Scientist: The target is a PadR-like transcriptional regulator from Deinococcus: MPPRMTPQTIAVLLALAQDFDHDHYGFDLLRQTGLQSGTVYPALIRLETHGLVRHFWEEIDPTQAGRPRRRLYRLTASGIELARQLQGRQTGQGVGALA

The starting minibinder is: QELSKKKLIKIIAKIYKMMDDLEKKKFLEYLSKNVSNFKLLKEILESEGEYDYSEIDFSSISSDNFKIIMNYFGIDDDDDFDDFKDFAEEYAQ

Backbone model:
Amino acid sequence: MPPRMTPQTIAVLLALAQDFDHDHYGFDLLRQTGLQSGTVYPALIRLETHGLVRHFWEEIDPTQAGRPRRRLYRLTASGIELARQLQGRQTGQGVGALA
Amino acid sequence: QELSKKKLIKIIAKIYKMMDDLEKKKFLEYLSKNVSNFKLLKEILESEGEYDYSEIDFSSISSDNFKIIMNYFGIDDDDDFDDFKDFAEEYAQ
């Protein structure tokens, strides 16, 4: 069952799609999108619950890095397919065009 | 009412656990300055497992606390808060 796709949830999905080869932290998504935590985290919960995003832990040694491991997010294959469909519908491919 | 507060607290705790350390620190500092019952809320947010909500008197938790937390999240009108409540009803487990 697909999630309710609010403009803000779509914006988070498309932000993940714009940088496919990189791990995304929640805080980095806040900075990249300019969206607030009350938007980004509910969107991630929805996307992950519906199989469009998955999480995993950063592959670092916390002692050497001097910080805890961060929770990372990537699109699943289904998430990539949906992102491409939404970008194909929106000539210009801007997140702002969804508003 | 009491079930709605419980679900809001559960989803807020879930979001807290998704935050990195810097954002967690900022959020806790914001709460310490702005909410009532900060000690209880901090205990809930920092718990490492399933928190036992059965002993909480939710009537003692001010509804204003939730508006204060929503403001930190950037949710500052009643329609957006109602949407967040609906989200909490659906996704709090």

What does the site look like?

Colleague: It centres on the target's helical stretch from Ser37 to His50, with Phe27, strand residues Trp57, Arg71 and Tyr73, and the Pro68 loop nearby. All structures and binding effects here are model predictions, not experimental findings.

Scientist: In the binder's second helix, Asp21 rests on target Pro68 and Leu22 grazes target Phe27. What about Asp21→Glu with Leu22→Glu?

Colleague: That design is a better predicted binder and becomes the current lead. Glu21 stays on Pro68, Glu22 has no steady contact, and binder Phe84 gains target Pro42. Glutamate may suit the helix and the arginine-rich surroundings.

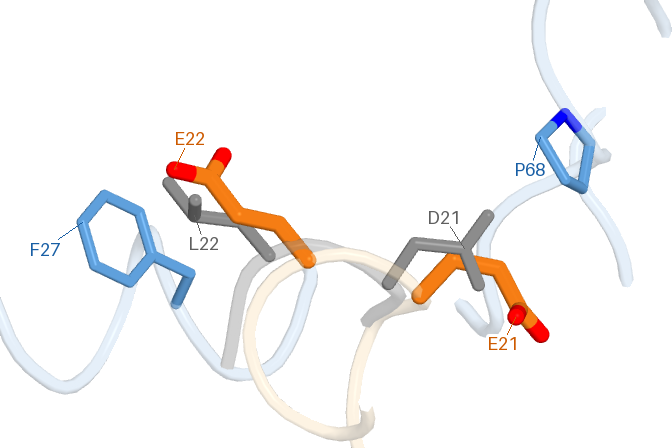
Asp21→Glu and Leu22→Glu near target Phe27 and Pro68, with old side chains gray, new ones orange and target residues blue. In every panel, a dashed line is a polar contact in that particular model; some don't hold up in repeat predictions, and the text doesn't count them.

Scientist: Glu23 hydrogen-bonds to target Tyr41, and loop residue Gly74 brushes target Gln36. What do Glu23→Phe and Gly74→Leu do?

Colleague: They are predicted to weaken binding greatly, leaving no reliable pose. Phenylalanine cannot make that hydrogen bond, and leucine may restrict the loop.

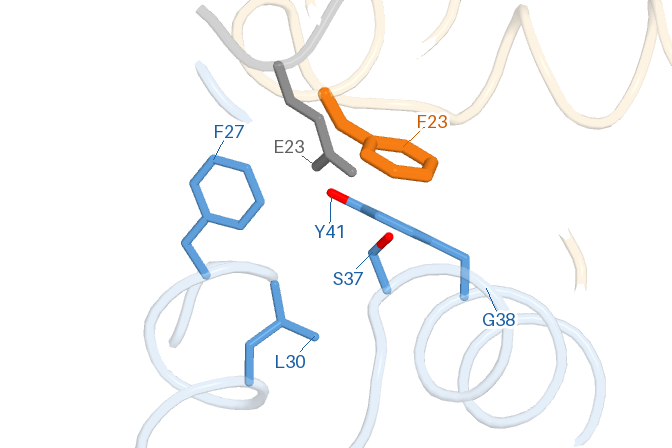
Glu23→Phe near target Phe27 and Tyr41.

Scientist: Phe87, in the fifth helix, lies against target Pro42, Ile45 and Arg46. Suppose Glu23→Arg comes with Phe87→Trp?

Colleague: Expected affinity falls sharply, and the binder's placement is uncertain. Arginine reverses a charge, while tryptophan may be too bulky.

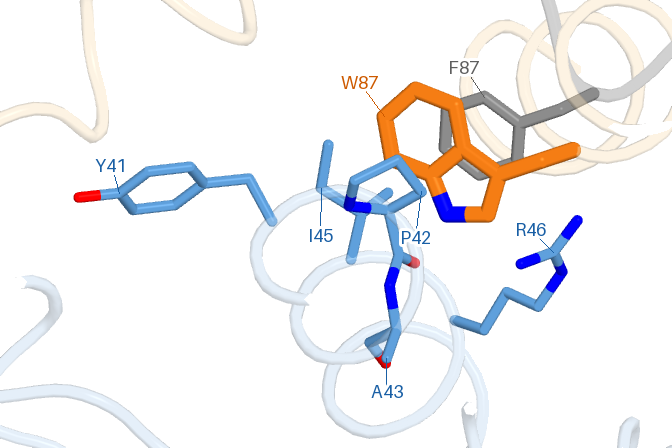
Phe87→Trp overlaid on the lead's pose, near target Pro42, Ile45 and Arg46.

Scientist: Loop residue Asp20 hydrogen-bonds to the backbone of target Phe27. How about Asp20→Ile with Phe87→Tyr?

Colleague: This is a much poorer predicted binder, with no dependable pose. Isoleucine's side chain cannot keep that bond, and tyrosine may bring a hydroxyl into nonpolar packing.

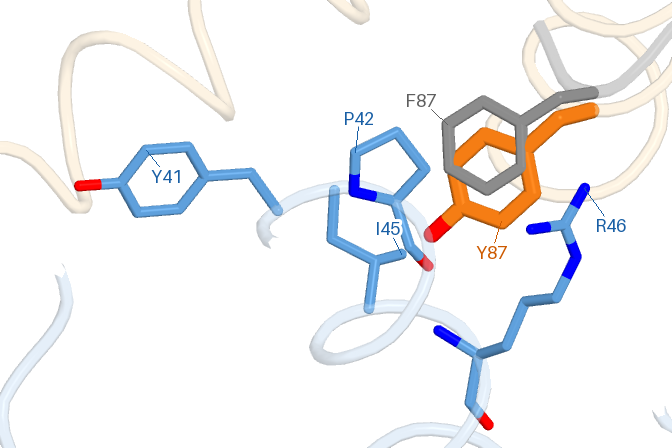
Phe87→Tyr overlaid on the lead's pose, near target Pro42 and Ile45.

Scientist: Lys14 leans on target Ile45. Tyr72 and Ile75 skim target Ser37 and Gly38 respectively, and Phe73 sits on Gly38 with a backbone hydrogen bond. What of Lys14→Val, Tyr72→Phe, Phe73→Tyr and Ile75→Val?

Colleague: Together they are predicted to diminish binding. Tyr73 keeps the backbone bond and Val75 settles on Gly38, but Val14 hardly reaches Ile45. Binder Tyr91 also loses target Arg46, Thr49 and His50, so poorer coverage of that helix may be responsible.

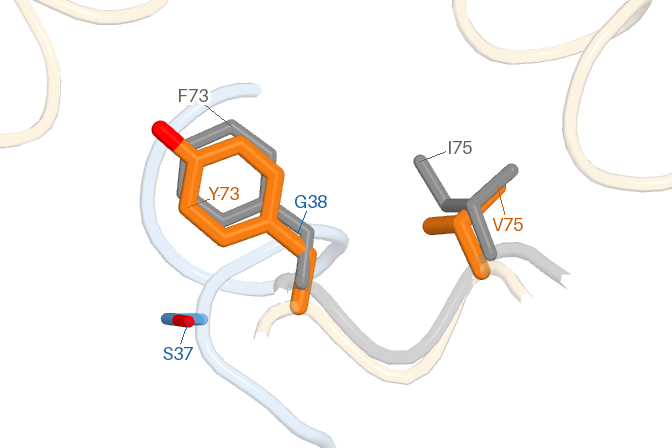
Phe73→Tyr and Ile75→Val beside target Ser37 and Gly38.

Scientist: Lys17, in the first helix, just reaches target Arg71. What if Lys17→Asn accompanies Asp20→Gly, at the residue bonded to target Phe27?

Colleague: The pair is expected to enhance affinity and gives the new current lead. Asn17 bonds through its backbone to Arg71. Binder Met18 gains target His55, and Glu21 gains target Trp57 and a backbone bond with Arg69, although Glu23 loses its bond to target Tyr41. Glycine's flexibility and the removal of a positive charge may let this segment nestle closer.

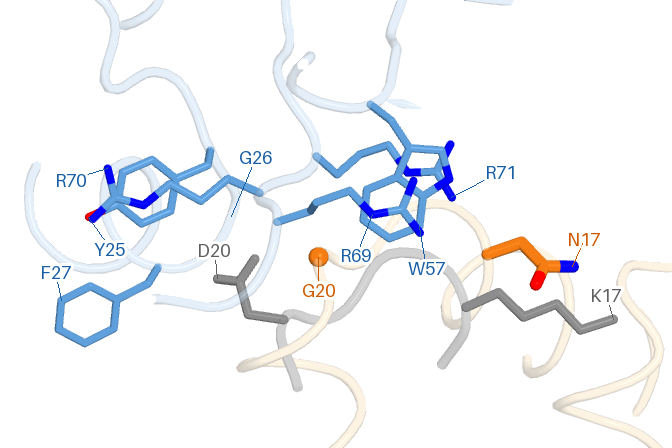
Asp20→Gly and Lys17→Asn near target Trp57, Arg69 and Arg71.

Scientist: Glu21 now touches target Trp57 and Pro68 and forms a salt bridge with Arg69. What about Glu21→Gln with Phe87→Tyr, over target Pro42?

Colleague: Predicted binding is far weaker, and no trustworthy pose emerges. Glutamine lacks the charge for that bridge, but Tyr87 recurs from another large loss and could be the cause.

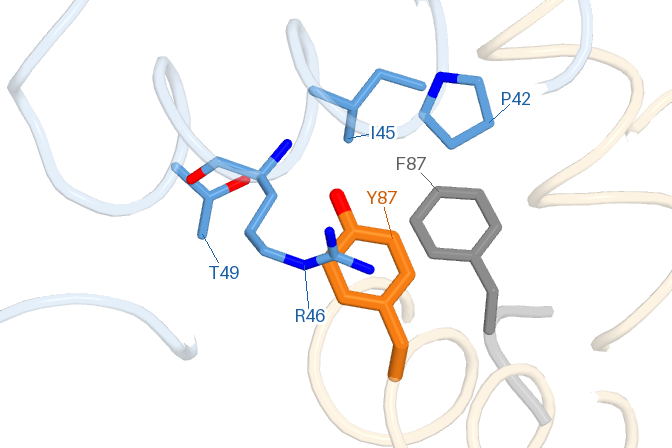
Phe87→Tyr beside target Pro42, Ile45 and Arg46.

Scientist: Gly20 lightly meets target Trp57 and Arg69 through Arg71. What happens with Gly20→Asp and Glu21→Tyr?

Colleague: Expected affinity is essentially unchanged, so the current lead stays. Asp20 rests on target Arg70, Tyr21 keeps only Pro68, and Glu23 regains its bond to target Tyr41. Such contacts apparently compensate for the lost salt bridge.

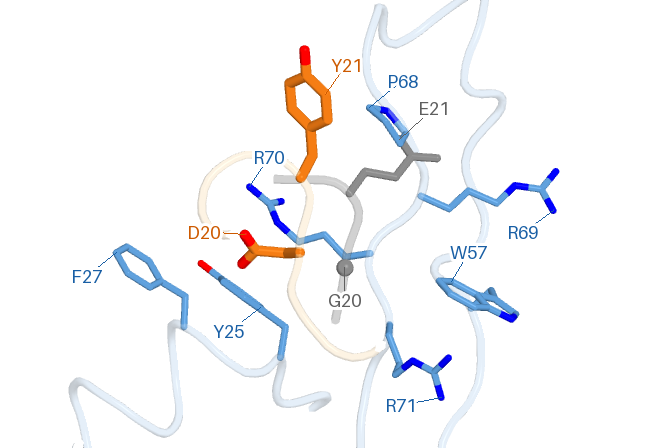
Glu21→Tyr and Gly20→Asp near target Pro68, Arg69 and Arg70.

Scientist: Glu22 grazes target Pro68, while Phe73 covers target Gly38. And Glu22→Leu with Phe73→His?

Colleague: They are predicted to diminish binding severely, with no reliable placement. Histidine may be too polar for the flat surface that Gly38 exposes.

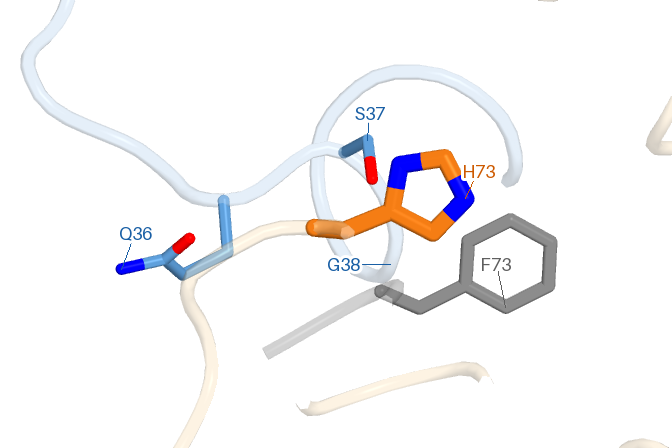
Phe73→His overlaid on the lead's pose, near target Ser37 and Gly38.

Scientist: Glu23 now contacts target Phe27 and bonds to its backbone, and Tyr91 spans target Ile45, Arg46 and Thr49. What do Glu23→Lys and Tyr91→Gln give?

Colleague: A far poorer predicted binder, whose pose is unresolved. Lysine cannot accept that hydrogen bond, and glutamine lacks the broad ring, so either could matter.

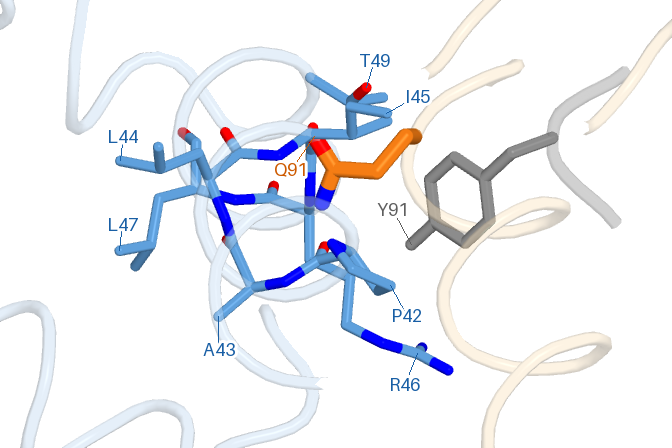
Tyr91→Gln overlaid on the lead's pose, near target Ile45, Arg46 and Thr49.

Scientist: Glu21 pairs with target Arg69, whereas Glu90 has no steady partner. How do Glu21→His and Glu90→Asn fare?

Colleague: They are expected to reduce affinity greatly, and no convincing pose remains. Losing acidic groups near an arginine-rich surface may hurt, though an earlier design manages without Glu21.

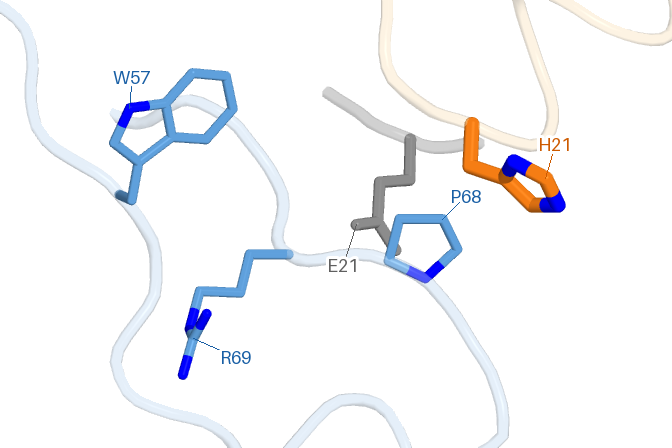
Glu21→His near target Trp57, Pro68 and Arg69.

Scientist: Take Phe73→Glu and Tyr91→Phe, at the rings on target Gly38 and Ile45.

Colleague: The prediction is much weaker binding, without a dependable pose. A charge against Gly38 seems the harsher change, but Tyr91's hydroxyl may count too.

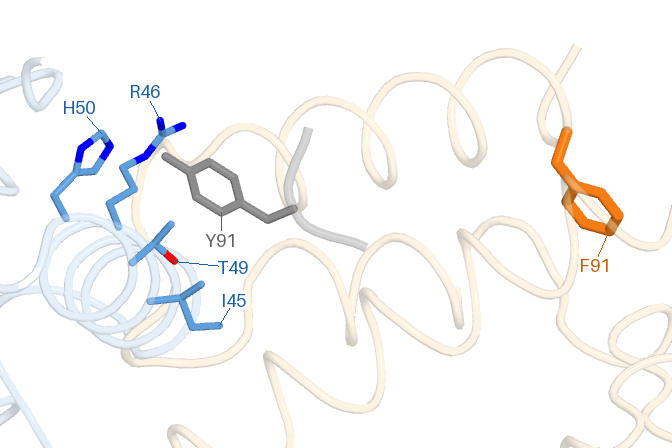
Tyr91→Phe overlaid on the lead's pose, near target Arg46, Thr49 and His50.

Scientist: And Phe73→Leu with Tyr91→Val at those same positions?

Colleague: That design is also a much poorer predicted binder. Leu73 retains the backbone bond but stops packing on target Gly38, and Val91 loses steady contact. Binder Asp83 gains a salt bridge with target Arg46, yet hydrophobicity without the rings seems insufficient.

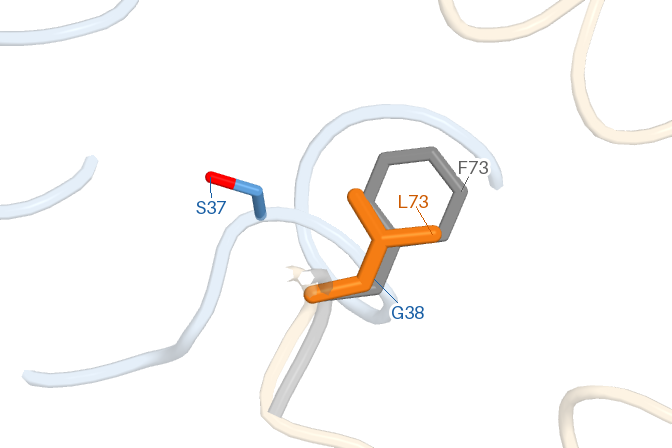
Phe73→Leu beside target Ser37 and Gly38.

Scientist: Glu22 only brushes target Pro68, and Glu90 is unpartnered. What about Glu22→Asn with Glu90→Tyr?

Colleague: These are predicted to weaken binding substantially. Tyr90 reaches target Met1 and Asn22 has no steady contact, while Glu21 loses target Trp57 and its backbone pairing with Arg69. Even peripheral acids may help position the binder.

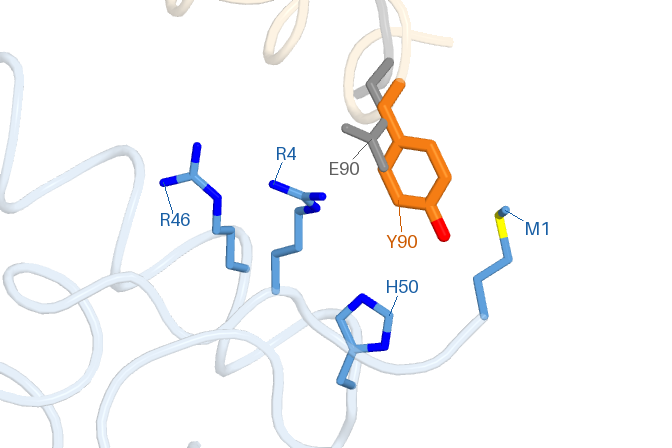
Glu90→Tyr near target Met1, Arg4 and Arg46.

Scientist: Met18 nestles among target Tyr41, Leu44, Ile45, His55 and Tyr73. Suppose Met18→Ile joins Glu23→Asp, Phe87→Met and Glu90→Ala?

Colleague: Expected affinity drops steeply, and the pose is uncertain. Branched isoleucine may fit poorly where flexible methionine reaches in, but the other replacements cloud the cause.

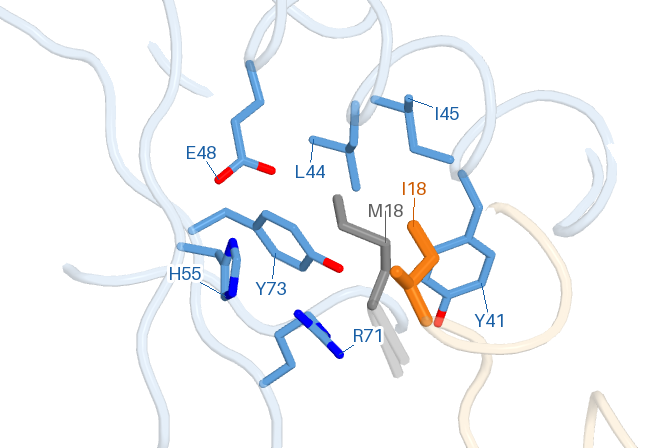
Met18→Ile among target Tyr41, Leu44, Ile45, His55 and Tyr73.

Scientist: Lys24 sits near the like charge of target Arg71. Binder Leu45, Ser47 and Asp82 make no steady target contact. What of Lys24→Gln, Leu45→Phe, Ser47→Met and Asp82→Asn?

Colleague: They are predicted to boost binding, and this design becomes the current lead. Gln24 lightly meets target Trp57 and Arg71, while the other new residues stay off the interface. Binder Ile11 gains target Ile45 and Met19 bonds through its backbone to Arg71, though Glu23 loses its bond to target Phe27. Relieved repulsion is plausible, but that replacement is not isolated.

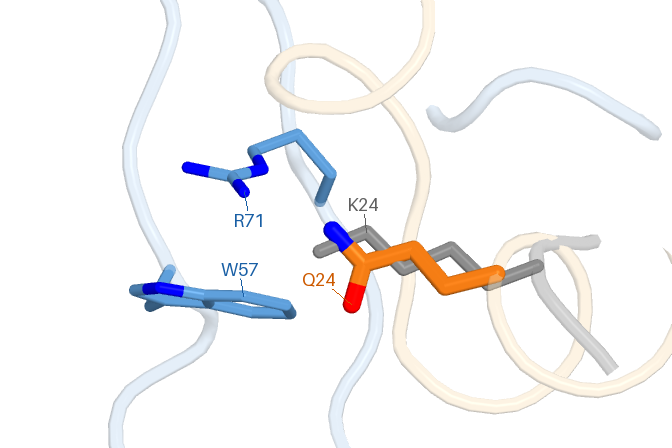
Lys24→Gln near target Trp57 and Arg71.

Scientist: Lys14 lies on target Ile45 and Glu23 on target Phe27, while Gly20 and Gly74 make only glancing contacts. How about Lys14→Ile, Gly20→Ser, Glu23→Trp and Gly74→Asn?

Colleague: The result is a far poorer predicted binder with no settled pose. Tryptophan may crowd Phe27, and the loops may lose useful flexibility.

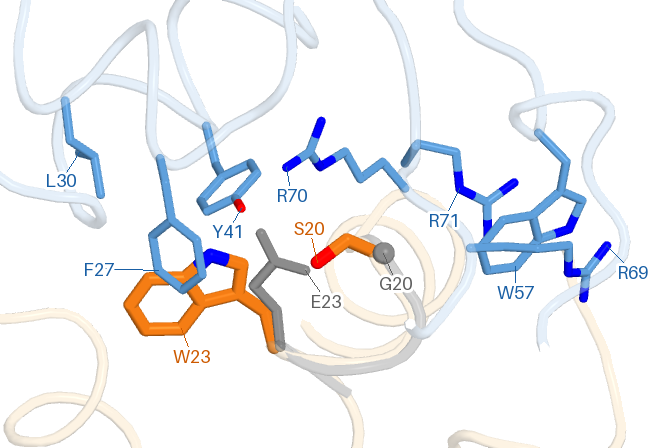
Gly20→Ser and Glu23→Trp overlaid on the lead's pose, near target Phe27, Tyr41 and Arg71.

Scientist: Glu21 holds target Arg69, Glu22 now rests on target Pro68, and Gly20 and Gln24 skim target Trp57. What do Gly20→Ser, Glu21→Ala, Glu22→Arg and Gln24→Ile do?

Colleague: They are expected to reduce affinity markedly. Of these positions, only Ala21 keeps a steady contact, with Pro68, and Met18 loses target His55 and its bond to target Tyr73. The shift toward positive charge probably suits the arginine-rich loop poorly.

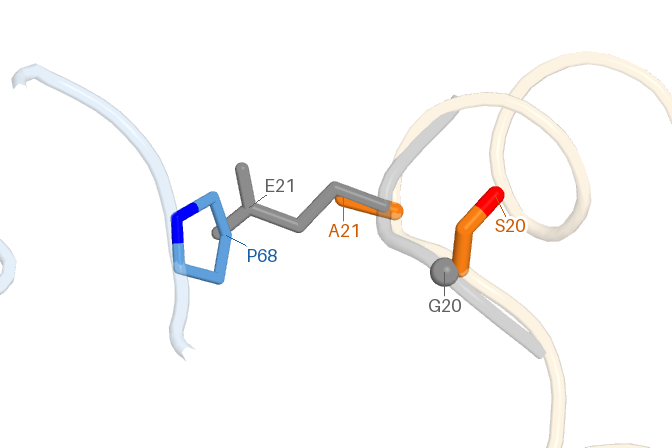
Glu21→Ala and Gly20→Ser near target Pro68, with the old binder overlaid on the new pose.

Scientist: Ile11 touches target Ile45, Asn17 bonds to target Arg71, Glu23 lies on target Phe27, and Glu90 now forms a salt bridge with target Arg4. What about Ile11→Ser, Asn17→Gln, Glu23→Lys and Glu90→Asp?

Colleague: Binding is predicted to weaken greatly, with no reliable pose. Serine offers less nonpolar surface, lysine reverses a charge, and aspartate may fall short of Arg4.

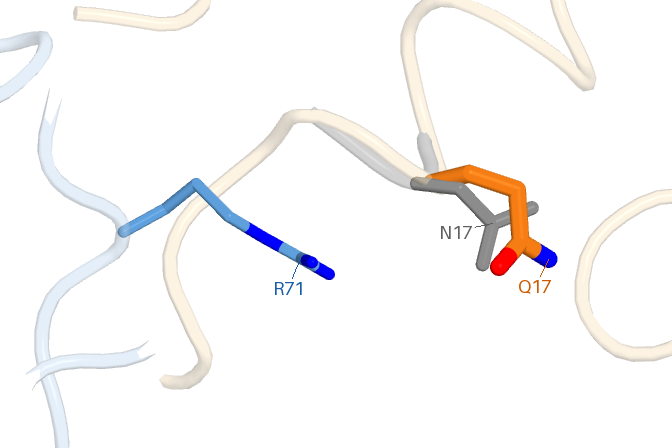
Asn17→Gln overlaid on the lead's pose, beside target Arg71.

Scientist: Which design comes out best?

Colleague: The one carrying Lys17→Asn, Asp20→Gly, Asp21→Glu, Leu22→Glu, Lys24→Gln, Leu45→Phe, Ser47→Met and Asp82→Asn. It is a far better predicted binder than the start, with a confidently modelled interface.

Its sequence is: QELSKKKLIKIIAKIYNMMGEEEQKKFLEYLSKNVSNFKLLKEIFEMEGEYDYSEIDFSSISSDNFKIIMNYFGIDDDDDFNDFKDFAEEYAQ

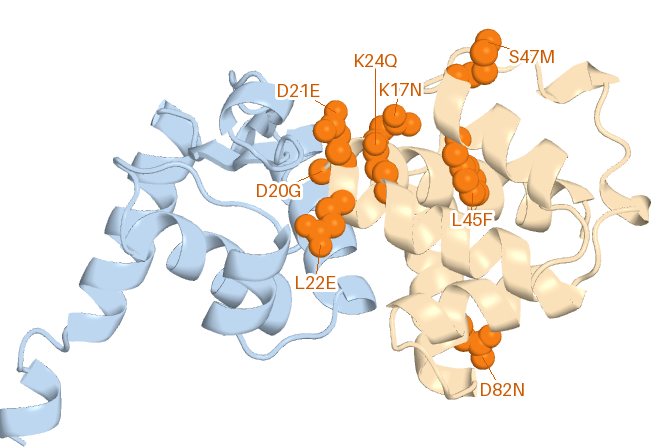
The final complex, with the target pale blue, the binder pale orange and the side chains that differ from the start as orange spheres.

Scientist: So what does this target want?

Colleague: The predictions favor nonpolar coverage of the target's Tyr41, Pro42 and Ile45, provided by binder Ile11, Ile15, Phe84, Phe87 and a long, flexible Met18. They also favor aromatic rings at binder Phe73, over target Gly38, and Tyr91, against target Thr49 and His50.

Beside target Arg69 and Arg71, they favor an acidic or neutral segment close enough for backbone hydrogen bonds, as with binder Asn17, Gly20, Glu21, Glu22 and Gln24. Binder Glu23 and Glu90 look worth keeping, while positions 20 and 21 tolerate at least one joint alternative.

Avoid adding positive charge near those arginines, shrinking the rings, or enlarging Phe87. Since every design combines replacements, these preferences for individual positions remain inferences.